Scientist: The target is an Arc-like DNA binding domain-containing protein from Geomonas limicola, with this sequence: MGKTSVRLPAELSKKLQAEARKRGQNSGENVTVSDLIRGCIVENFRPRKSSDGDHDAVLAELKEEMFLLREHQAQLALELQALVRKLSELFPQLSTREQVDALTDGIAAVIRSLRGR

The starting minibinder is: DDYDFDNVDFSGFSPDEADFLKSLIKSYKRLKEYAKLYGSPEFEKAAKLLSEIVINAIKLFKARRQ

This is the structural model for those sequences.
């Protein structure tokens, strides 16, 4: 079983590492950054009151950063799709259909890589 | 193995060709930035693929100008 590897912005990673150490010291158990991420995912599916503690602020920041990551993936995919259309419109006299198709297929492969396919 | 596309000479390309290449290069730079920022293997793989596409597009446009 492979492990899921997600790298976080350095500032958020520092905050999550500090929070994991704080919780481990308070509870006497080993608390990891992965444990905090799983908790953030679970809380997304539960009703809850906001305004409680520094823990909620760190988890809310993680949730926002994960949303921004997905938003950036979608925006880049849309921009690349627009470039594929522009390629076919800008170069109507390209003599080599194979070269145009190779560029188009290459950009499509980039889009698939961004989407994890 | 970062590619440096900042010093590409666009003077031999039409405005439409230059705009297309600049947009591809901008997307490459964003992919590299996001790969570092998020530590994402998906962005790193996408950036490597896109760098090859930029190189091939430059070759294609130069062949059309010859």

All structures and outcomes here are computed predictions, not measurements.

The first variant changes the binder's Glu17 to Gln, Leu24 to Pro and Leu50 to Glu. Glu17 rests against target Phe91 and Leu24 against target Leu83, while Leu50 grazes target Leu80 and Val110. What happens?

Colleague: Predicted binding is greatly reduced, and the binder cannot be placed reliably. Proline probably disrupts the first helix, and Glu50 would bring a charge near hydrophobic side chains, but their effects are not separated. The starting design remains the template, the best design so far.

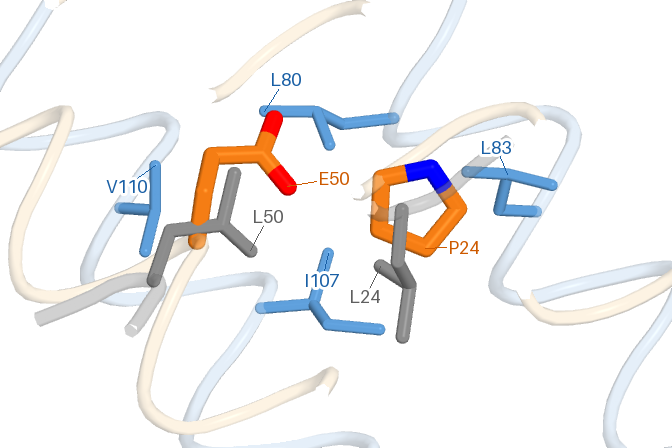
Binder Leu50 to Glu and Leu24 to Pro are overlaid on the template's pose near target Leu80, Leu83 and Val110, with old side chains gray, new ones orange and target residues blue. Here and below, any dashes link polar atoms that lie close in one sampled model; the text goes by what most predictions agree on, which may be fewer bonds.

Scientist: What about Leu50 to Val with Ala57 to Glu? Both sit in the second helix, where Leu50 brushes target Leu80 and Val110, and Ala57 meets target Leu103.

Colleague: The modelled interaction gets weaker, with no dependable bound arrangement. Glutamate may be too large and polar for alanine's place against a leucine, though Val50 could also contribute.

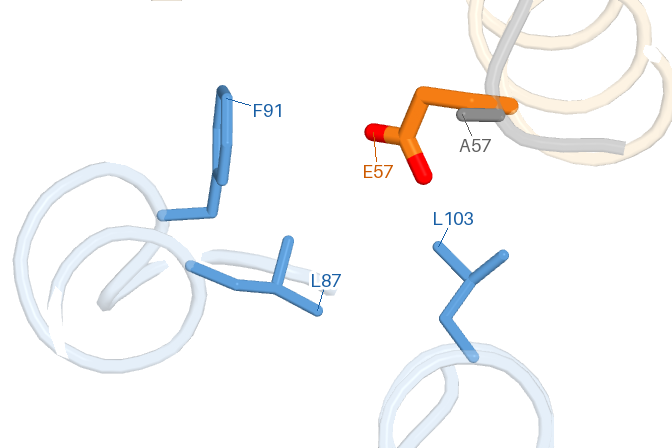
Binder Ala57 to Glu is overlaid on the template's pose beside target Leu87, Phe91 and Leu103.

Scientist: And Glu17 to Lys with Arg64 to Asn? Glu17 touches target Phe91, while Arg64 lies against target Leu94 and hydrogen-bonds to the backbone of target Gln93.

Colleague: Predicted binding is essentially unchanged, so the template stays. Lys17 touches target Gln93, and Asn64 keeps target Leu94 while hydrogen-bonding to the backbone and side chain of target Ser95. The new contacts may simply offset those lost.

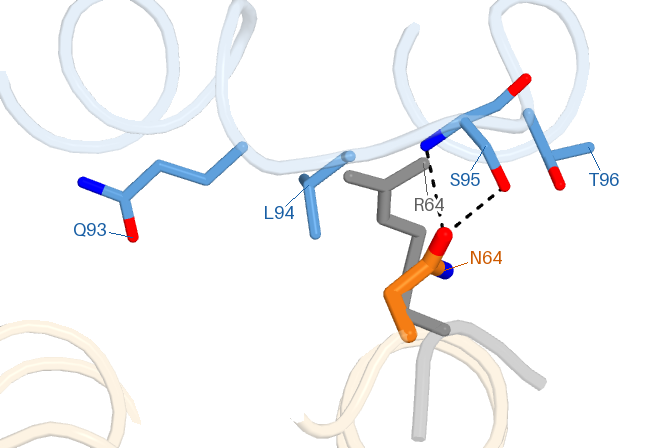
Binder Arg64 to Asn is shown with target Gln93, Leu94 and Ser95.

Scientist: Binder Ile53 sits against target Gly106 and Ile107. How does Ile53 to Val fare alone?

Colleague: The modelled interface improves, and Val53 enters the template. It touches the same two residues, so the contacts do not explain the gain. Perhaps the shorter side chain fits more easily against the target helix.

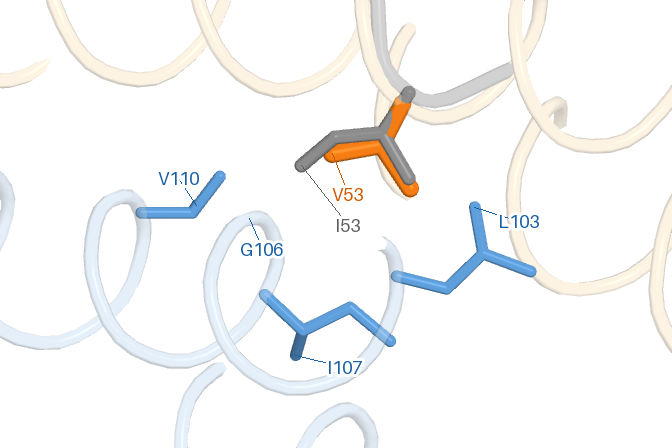
Binder Ile53 to Val faces target Leu103, Gly106, Ile107 and Val110.

Scientist: Next come Pro41 to Ala, Arg64 to Asn and Arg65 to Asn. Of these, only Arg64 has a steady partner, target Leu94. What is the result?

Colleague: This variant is superior by the score, and all three replacements are kept. Asn64 retains target Leu94 and hydrogen-bonds to the backbone of target Ser95, though binder Glu42 and Ala46 lose backbone hydrogen bonds to target Ser113. Alanine may suit the helix better than proline. Asn64 brings no net gain alongside Lys17, so its new bond cannot simply take the credit.

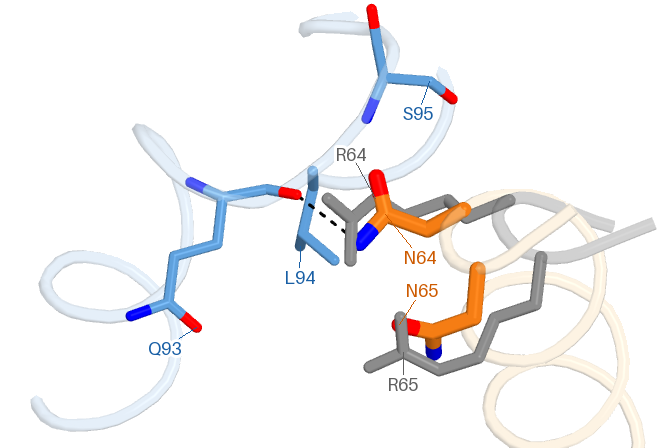
Binder Arg64 to Asn and Arg65 to Asn appear with target Gln93, Leu94 and Ser95.

Scientist: Consider Tyr34 to Gln, Ala41 to Pro and Lys45 to Met. Tyr34 covers target His72 and Leu76, Ala41 has no lasting contact, and Lys45 skims target Ser113.

Colleague: That combination is predicted to weaken binding and is dropped. Gln34 keeps target His72 but loses Leu76, and binder Tyr38 no longer rests on His72, although the backbone bonds to target Ser113 return. Losing the broad aromatic ring is a plausible cause, as is restoring the proline.

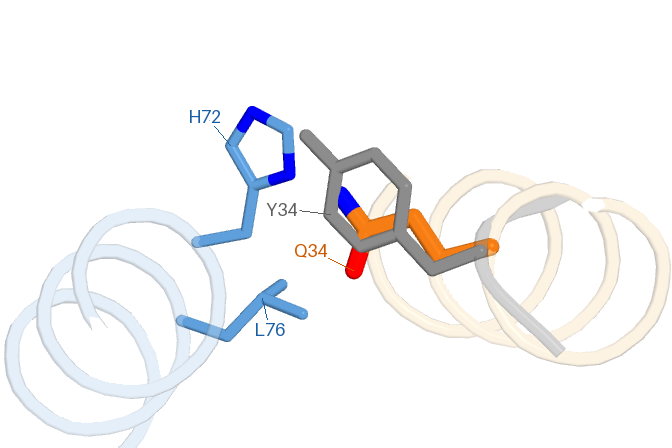
Binder Tyr34 to Gln is drawn beside target His72 and Leu76.

Scientist: What follows from Tyr38 to Pro with Asn64 to Lys? Tyr38 contacts target Leu69 and His72, hydrogen-bonding to the latter. Asn64 touches target Leu94 and bonds to the Ser95 backbone.

Colleague: The modelled interface deteriorates sharply, leaving no trustworthy placement, and the template stands. Proline removes both ring and hydroxyl and may distort the end of the first helix. Lys64 could add to the cost.

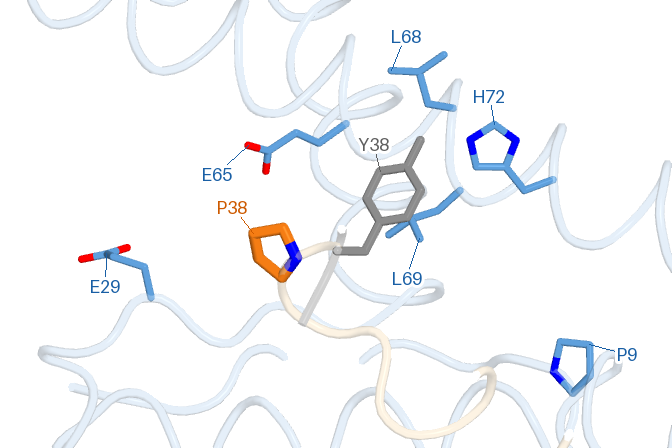
Binder Tyr38 to Pro is shown near target Pro9, Leu68, Leu69 and His72.

Scientist: How about Lys45 to Leu, Ala46 to Tyr and Leu60 to Ser? Lys45 just reaches target Ser113, Ala46 meets target Leu114, and Leu60 lies against target Gln99 and Leu103.

Colleague: The modelled interaction gets much weaker, so none is kept. Tyr46 contacts target Gly106 and Val110 and bonds to the Gly106 backbone, Ser60 only grazes target Gln93 and Leu94, and Leu45 has no steady partner. Binder Leu31 and Phe43 both lose target Leu114. The bulky tyrosine may shift the binder while serine gives up a hydrophobic contact.

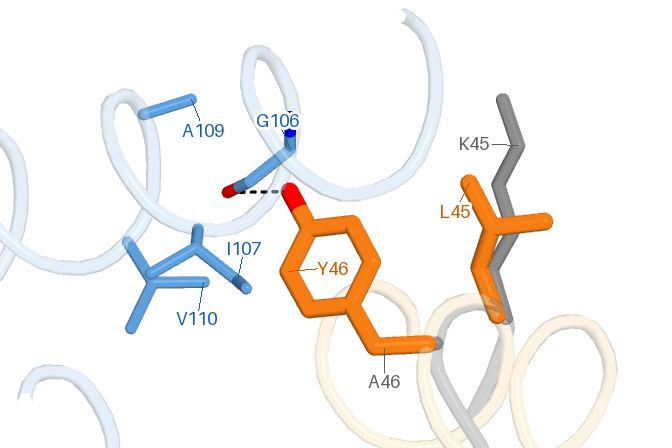
Binder Ala46 to Tyr and Lys45 to Leu appear near target Gly106, Ala109 and Val110, with the old binder overlaid on the new pose.

Scientist: Now take Ser27 to Glu, Leu31 to Thr and Val53 to Glu. Ser27 lightly touches target Leu76, Glu79 and Leu80; Leu31 bridges target Leu76 and Leu114; Val53 meets target Gly106 and Ile107.

Colleague: Predicted binding is about the same, and the template is retained. Glu27 makes fuller contact with those three neighbours but brings its negative charge close to target Glu79. Thr31 loses target Leu114, while Glu53 adds target Leu103. Extra contact from the longer side chains may balance the repulsion and lost packing.

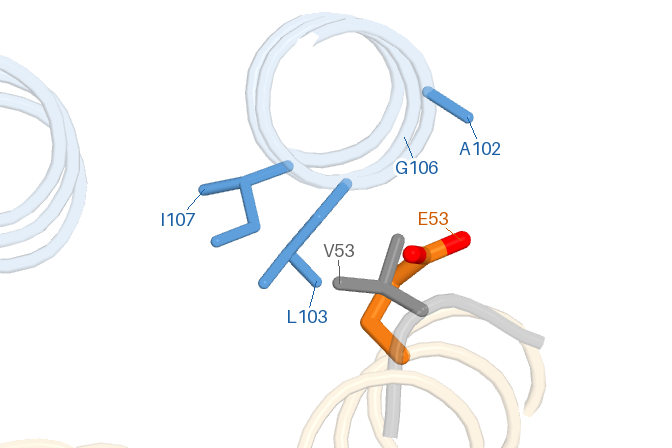
Binder Val53 to Glu is drawn with target Ala102, Leu103, Gly106 and Ile107.

Scientist: What do Leu24 to Glu, Phe43 to Ser and Leu60 to His do? Leu24 touches target Leu83; Phe43 touches target Leu69, Gln73 and Leu114; Leu60 touches target Gln99 and Leu103.

Colleague: The variant is far inferior by the score and is discarded. No convincing complex emerges, probably because hydrophobic side chains turn polar at widely spaced parts of the interface.

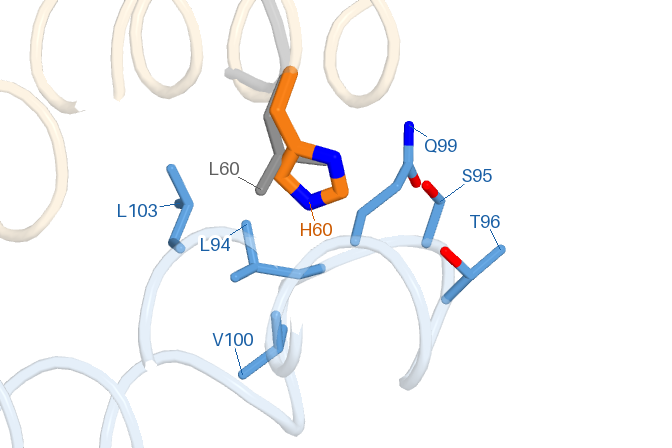
Binder Leu60 to His is overlaid on the template's pose near target Leu94, Gln99 and Leu103.

Scientist: And Lys45 to Glu alone, where the lysine brushes target Ser113?

Colleague: Predicted binding is effectively unchanged, and Lys45 stays. Glutamate makes the same glancing contact, suggesting that charge matters little at this peripheral position.

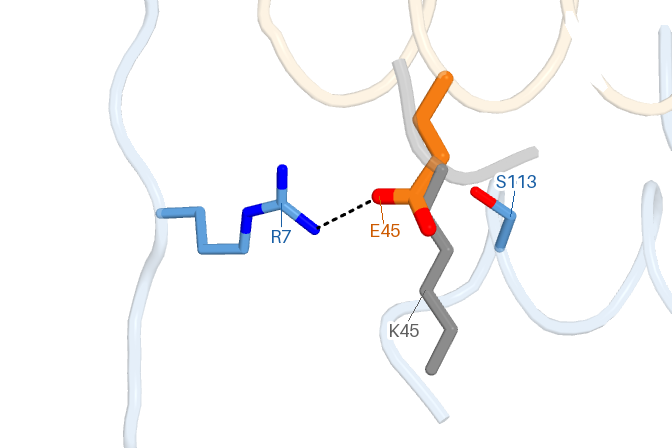
Binder Lys45 to Glu is shown with target Arg7 and Ser113.

Scientist: Another variant pairs Ser27 to Ile with Leu60 to Ile. Ser27 skims target Leu76, Glu79 and Leu80, and Leu60 rests on target Gln99 and Leu103. How does it compare?

Colleague: The modelled interaction gets stronger, and this becomes the template. Ile27 settles against target Glu79 and Leu80, while Ile60 keeps the leucine's partners. Elsewhere, binder Leu50 loses target Leu80 and binder Val53 loses target Ile107. Ile27 may fill space as glutamate does there, without the repulsion, but neither replacement is tested alone.

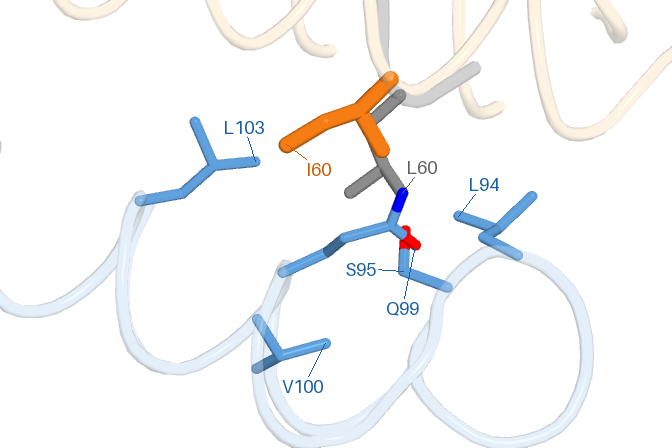
Binder Leu60 to Ile appears beside target Gln99, Val100 and Leu103.

Scientist: What of Leu31 to Met, Glu42 to Gln and Asn56 to Leu? Leu31 contacts target Leu76 and Leu114. Glu42 only grazes target Gln73 and Ser113, as Asn56 does target Leu103.

Colleague: Together they are predicted to strengthen binding, and all are carried forward. Met31 keeps both partners and adds target Val110. Gln42 hydrogen-bonds to target Gln73 and the Ser113 backbone and touches target Leu114, while Leu56 lies against target Ala102 and Leu103. Any of these could help: methionine has flexible reach, glutamine can donate hydrogen bonds where glutamate cannot, and leucine suits a nonpolar patch.

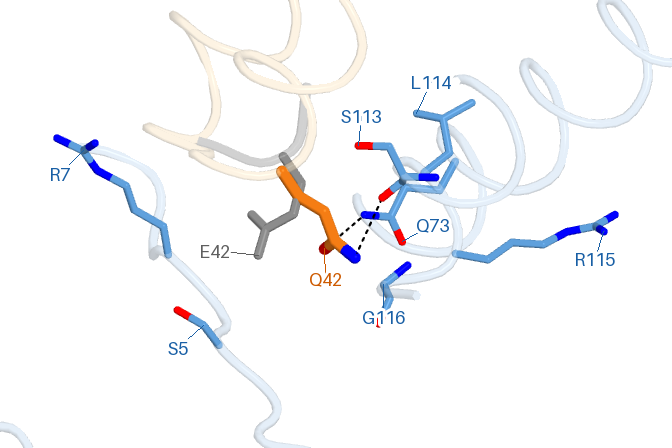
Binder Glu42 to Gln is drawn among target Gln73, Ser113 and Leu114.

Scientist: Then there are Leu24 to Met, Tyr34 to Gln and Gln42 to Tyr. Leu24 meets target Leu83, Tyr34 covers target His72 and Leu76, and Gln42 has the contacts you just described.

Colleague: The modelled interface deteriorates, so the template holds. Met24 keeps target Leu83. Gln34 hydrogen-bonds to target His72, but both it and binder Met31 lose target Leu76. Tyr42 trades the glutamine's contacts for target Gly116. Uncovering Leu76 and giving up the Gln42 bonds are both likely costs.

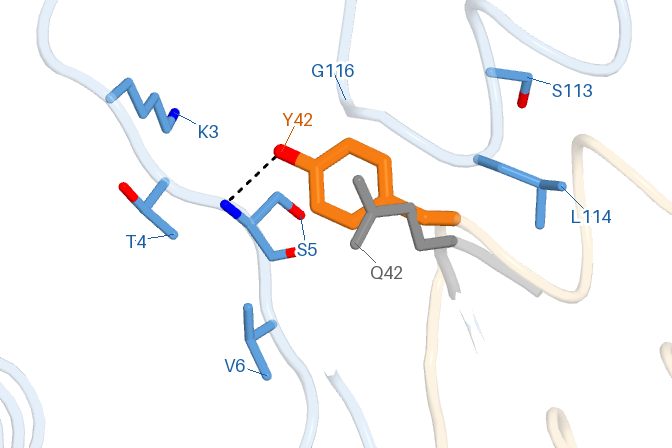
Binder Gln42 to Tyr is shown near target Ser5, Ser113, Leu114 and Gly116.

Scientist: How do Asp16 to Lys, Ser23 to Asp and Leu37 to Lys fare? Asp16 has no steady partner in this template, Ser23 touches target Leu83, and Leu37 brushes target Pro9.

Colleague: The variant is about level by the score and is not adopted. Lys16 reaches target Leu90, Asp23 keeps target Leu83, and Lys37 has no lasting contact. These positions may be exposed enough to accommodate charges.

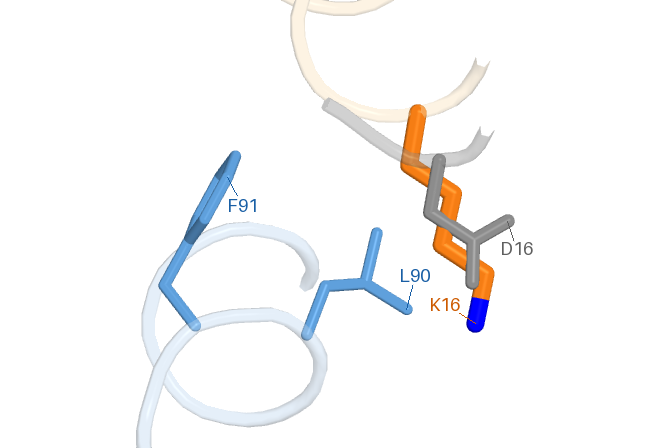
Binder Asp16 to Lys appears with target Leu90 and Phe91.

Scientist: What about Glu33 to Lys with Lys45 to Glu? Glu33 makes no consistent target contact, and Lys45 skims target Ser113.

Colleague: Predicted binding is practically unchanged, and the template stays. Lys33 finds no steady partner and Glu45 still only skims the serine, so both charges probably face mostly solvent.

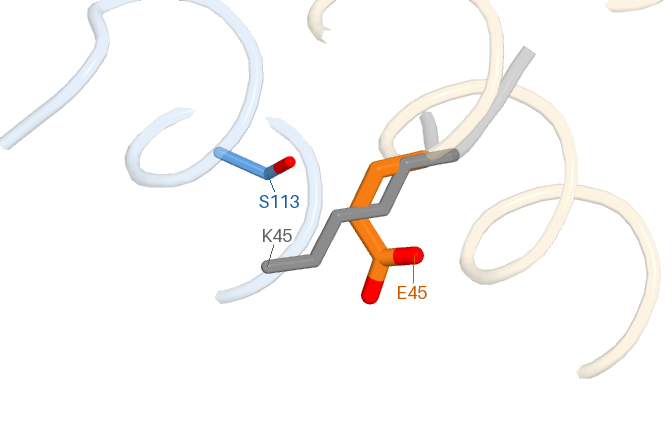
Binder Lys45 to Glu is drawn beside target Ser113.

Scientist: And Ile27 to Ala, Tyr34 to Ala and Phe43 to Ser? Ile27 contacts target Glu79 and Leu80; Tyr34, target His72 and Leu76; Phe43, target His72, Gln73, Leu76 and Leu114.

Colleague: Predicted binding is reduced, and the variant is set aside. Ala27 only grazes target Leu76 and Leu80, Ala34 keeps just target His72, and Ser43 hydrogen-bonds to target Gln73. Binder Tyr38 also loses its hold on His72. The small side chains probably leave too much hydrophobic surface uncovered.

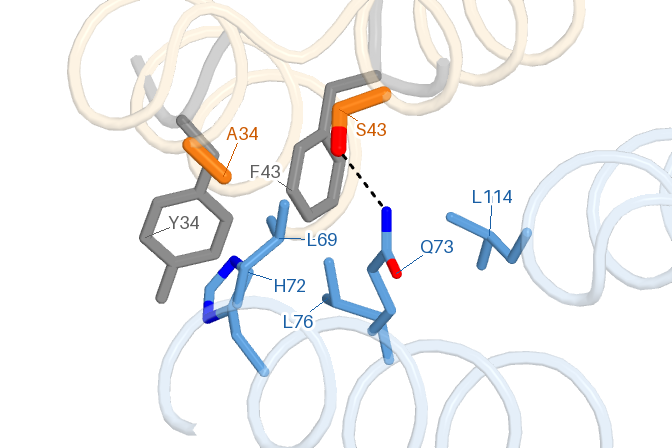
Binder Phe43 to Ser and Tyr34 to Ala are shown with target His72, Gln73, Leu76 and Leu114.

Scientist: Which design is best overall?

Colleague: The current template, which is far superior to the start by the score and has a confidently predicted interface. It carries Ile27, Met31, Ala41, Gln42, Val53, Leu56, Ile60, Asn64 and Asn65: DDYDFDNVDFSGFSPDEADFLKSLIKIYKRMKEYAKLYGSAQFEKAAKLLSEVVILAIKIFKANNQ

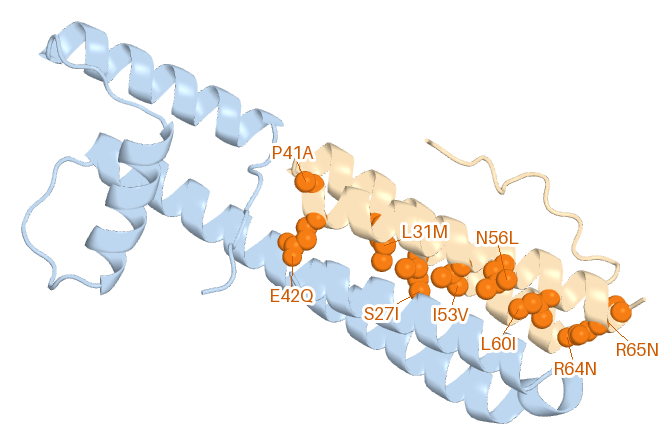
The whole final complex shows the target in pale blue and the binder in pale orange, with side chains that differ from the start as orange spheres.

Scientist: So what does this target want from a binder?

Colleague: The predictions favor two helices sharing a largely hydrophobic face. Binder aromatics Tyr34, Tyr38 and Phe43 cover the region of target Leu69, His72 and Leu76, while binder Phe20, Leu24 and Phe61 cover target Leu83, Leu87 and Phe91. Between them, binder Ile27 and Met31 supply nonpolar bulk against target Leu80, Val110 and Leu114.

Along the second helix, they favor compact residues at binder positions 46, 53 and 57, and larger aliphatic ones at 56 and 60 around target Leu103. Neutral amides at binder positions 42 and 64 offer hydrogen bonds to target Gln73, Ser113 and Ser95. Most of these preferences are inferred from grouped replacements, since only Val53 shows a gain alone.

The predictions argue against proline in the first helix, removing the aromatic rings, crowding position 46, or making several hydrophobic contacts polar at once, though Thr31 and Glu53 are tolerated alongside Glu27. Changing peripheral charges does little for predicted binding.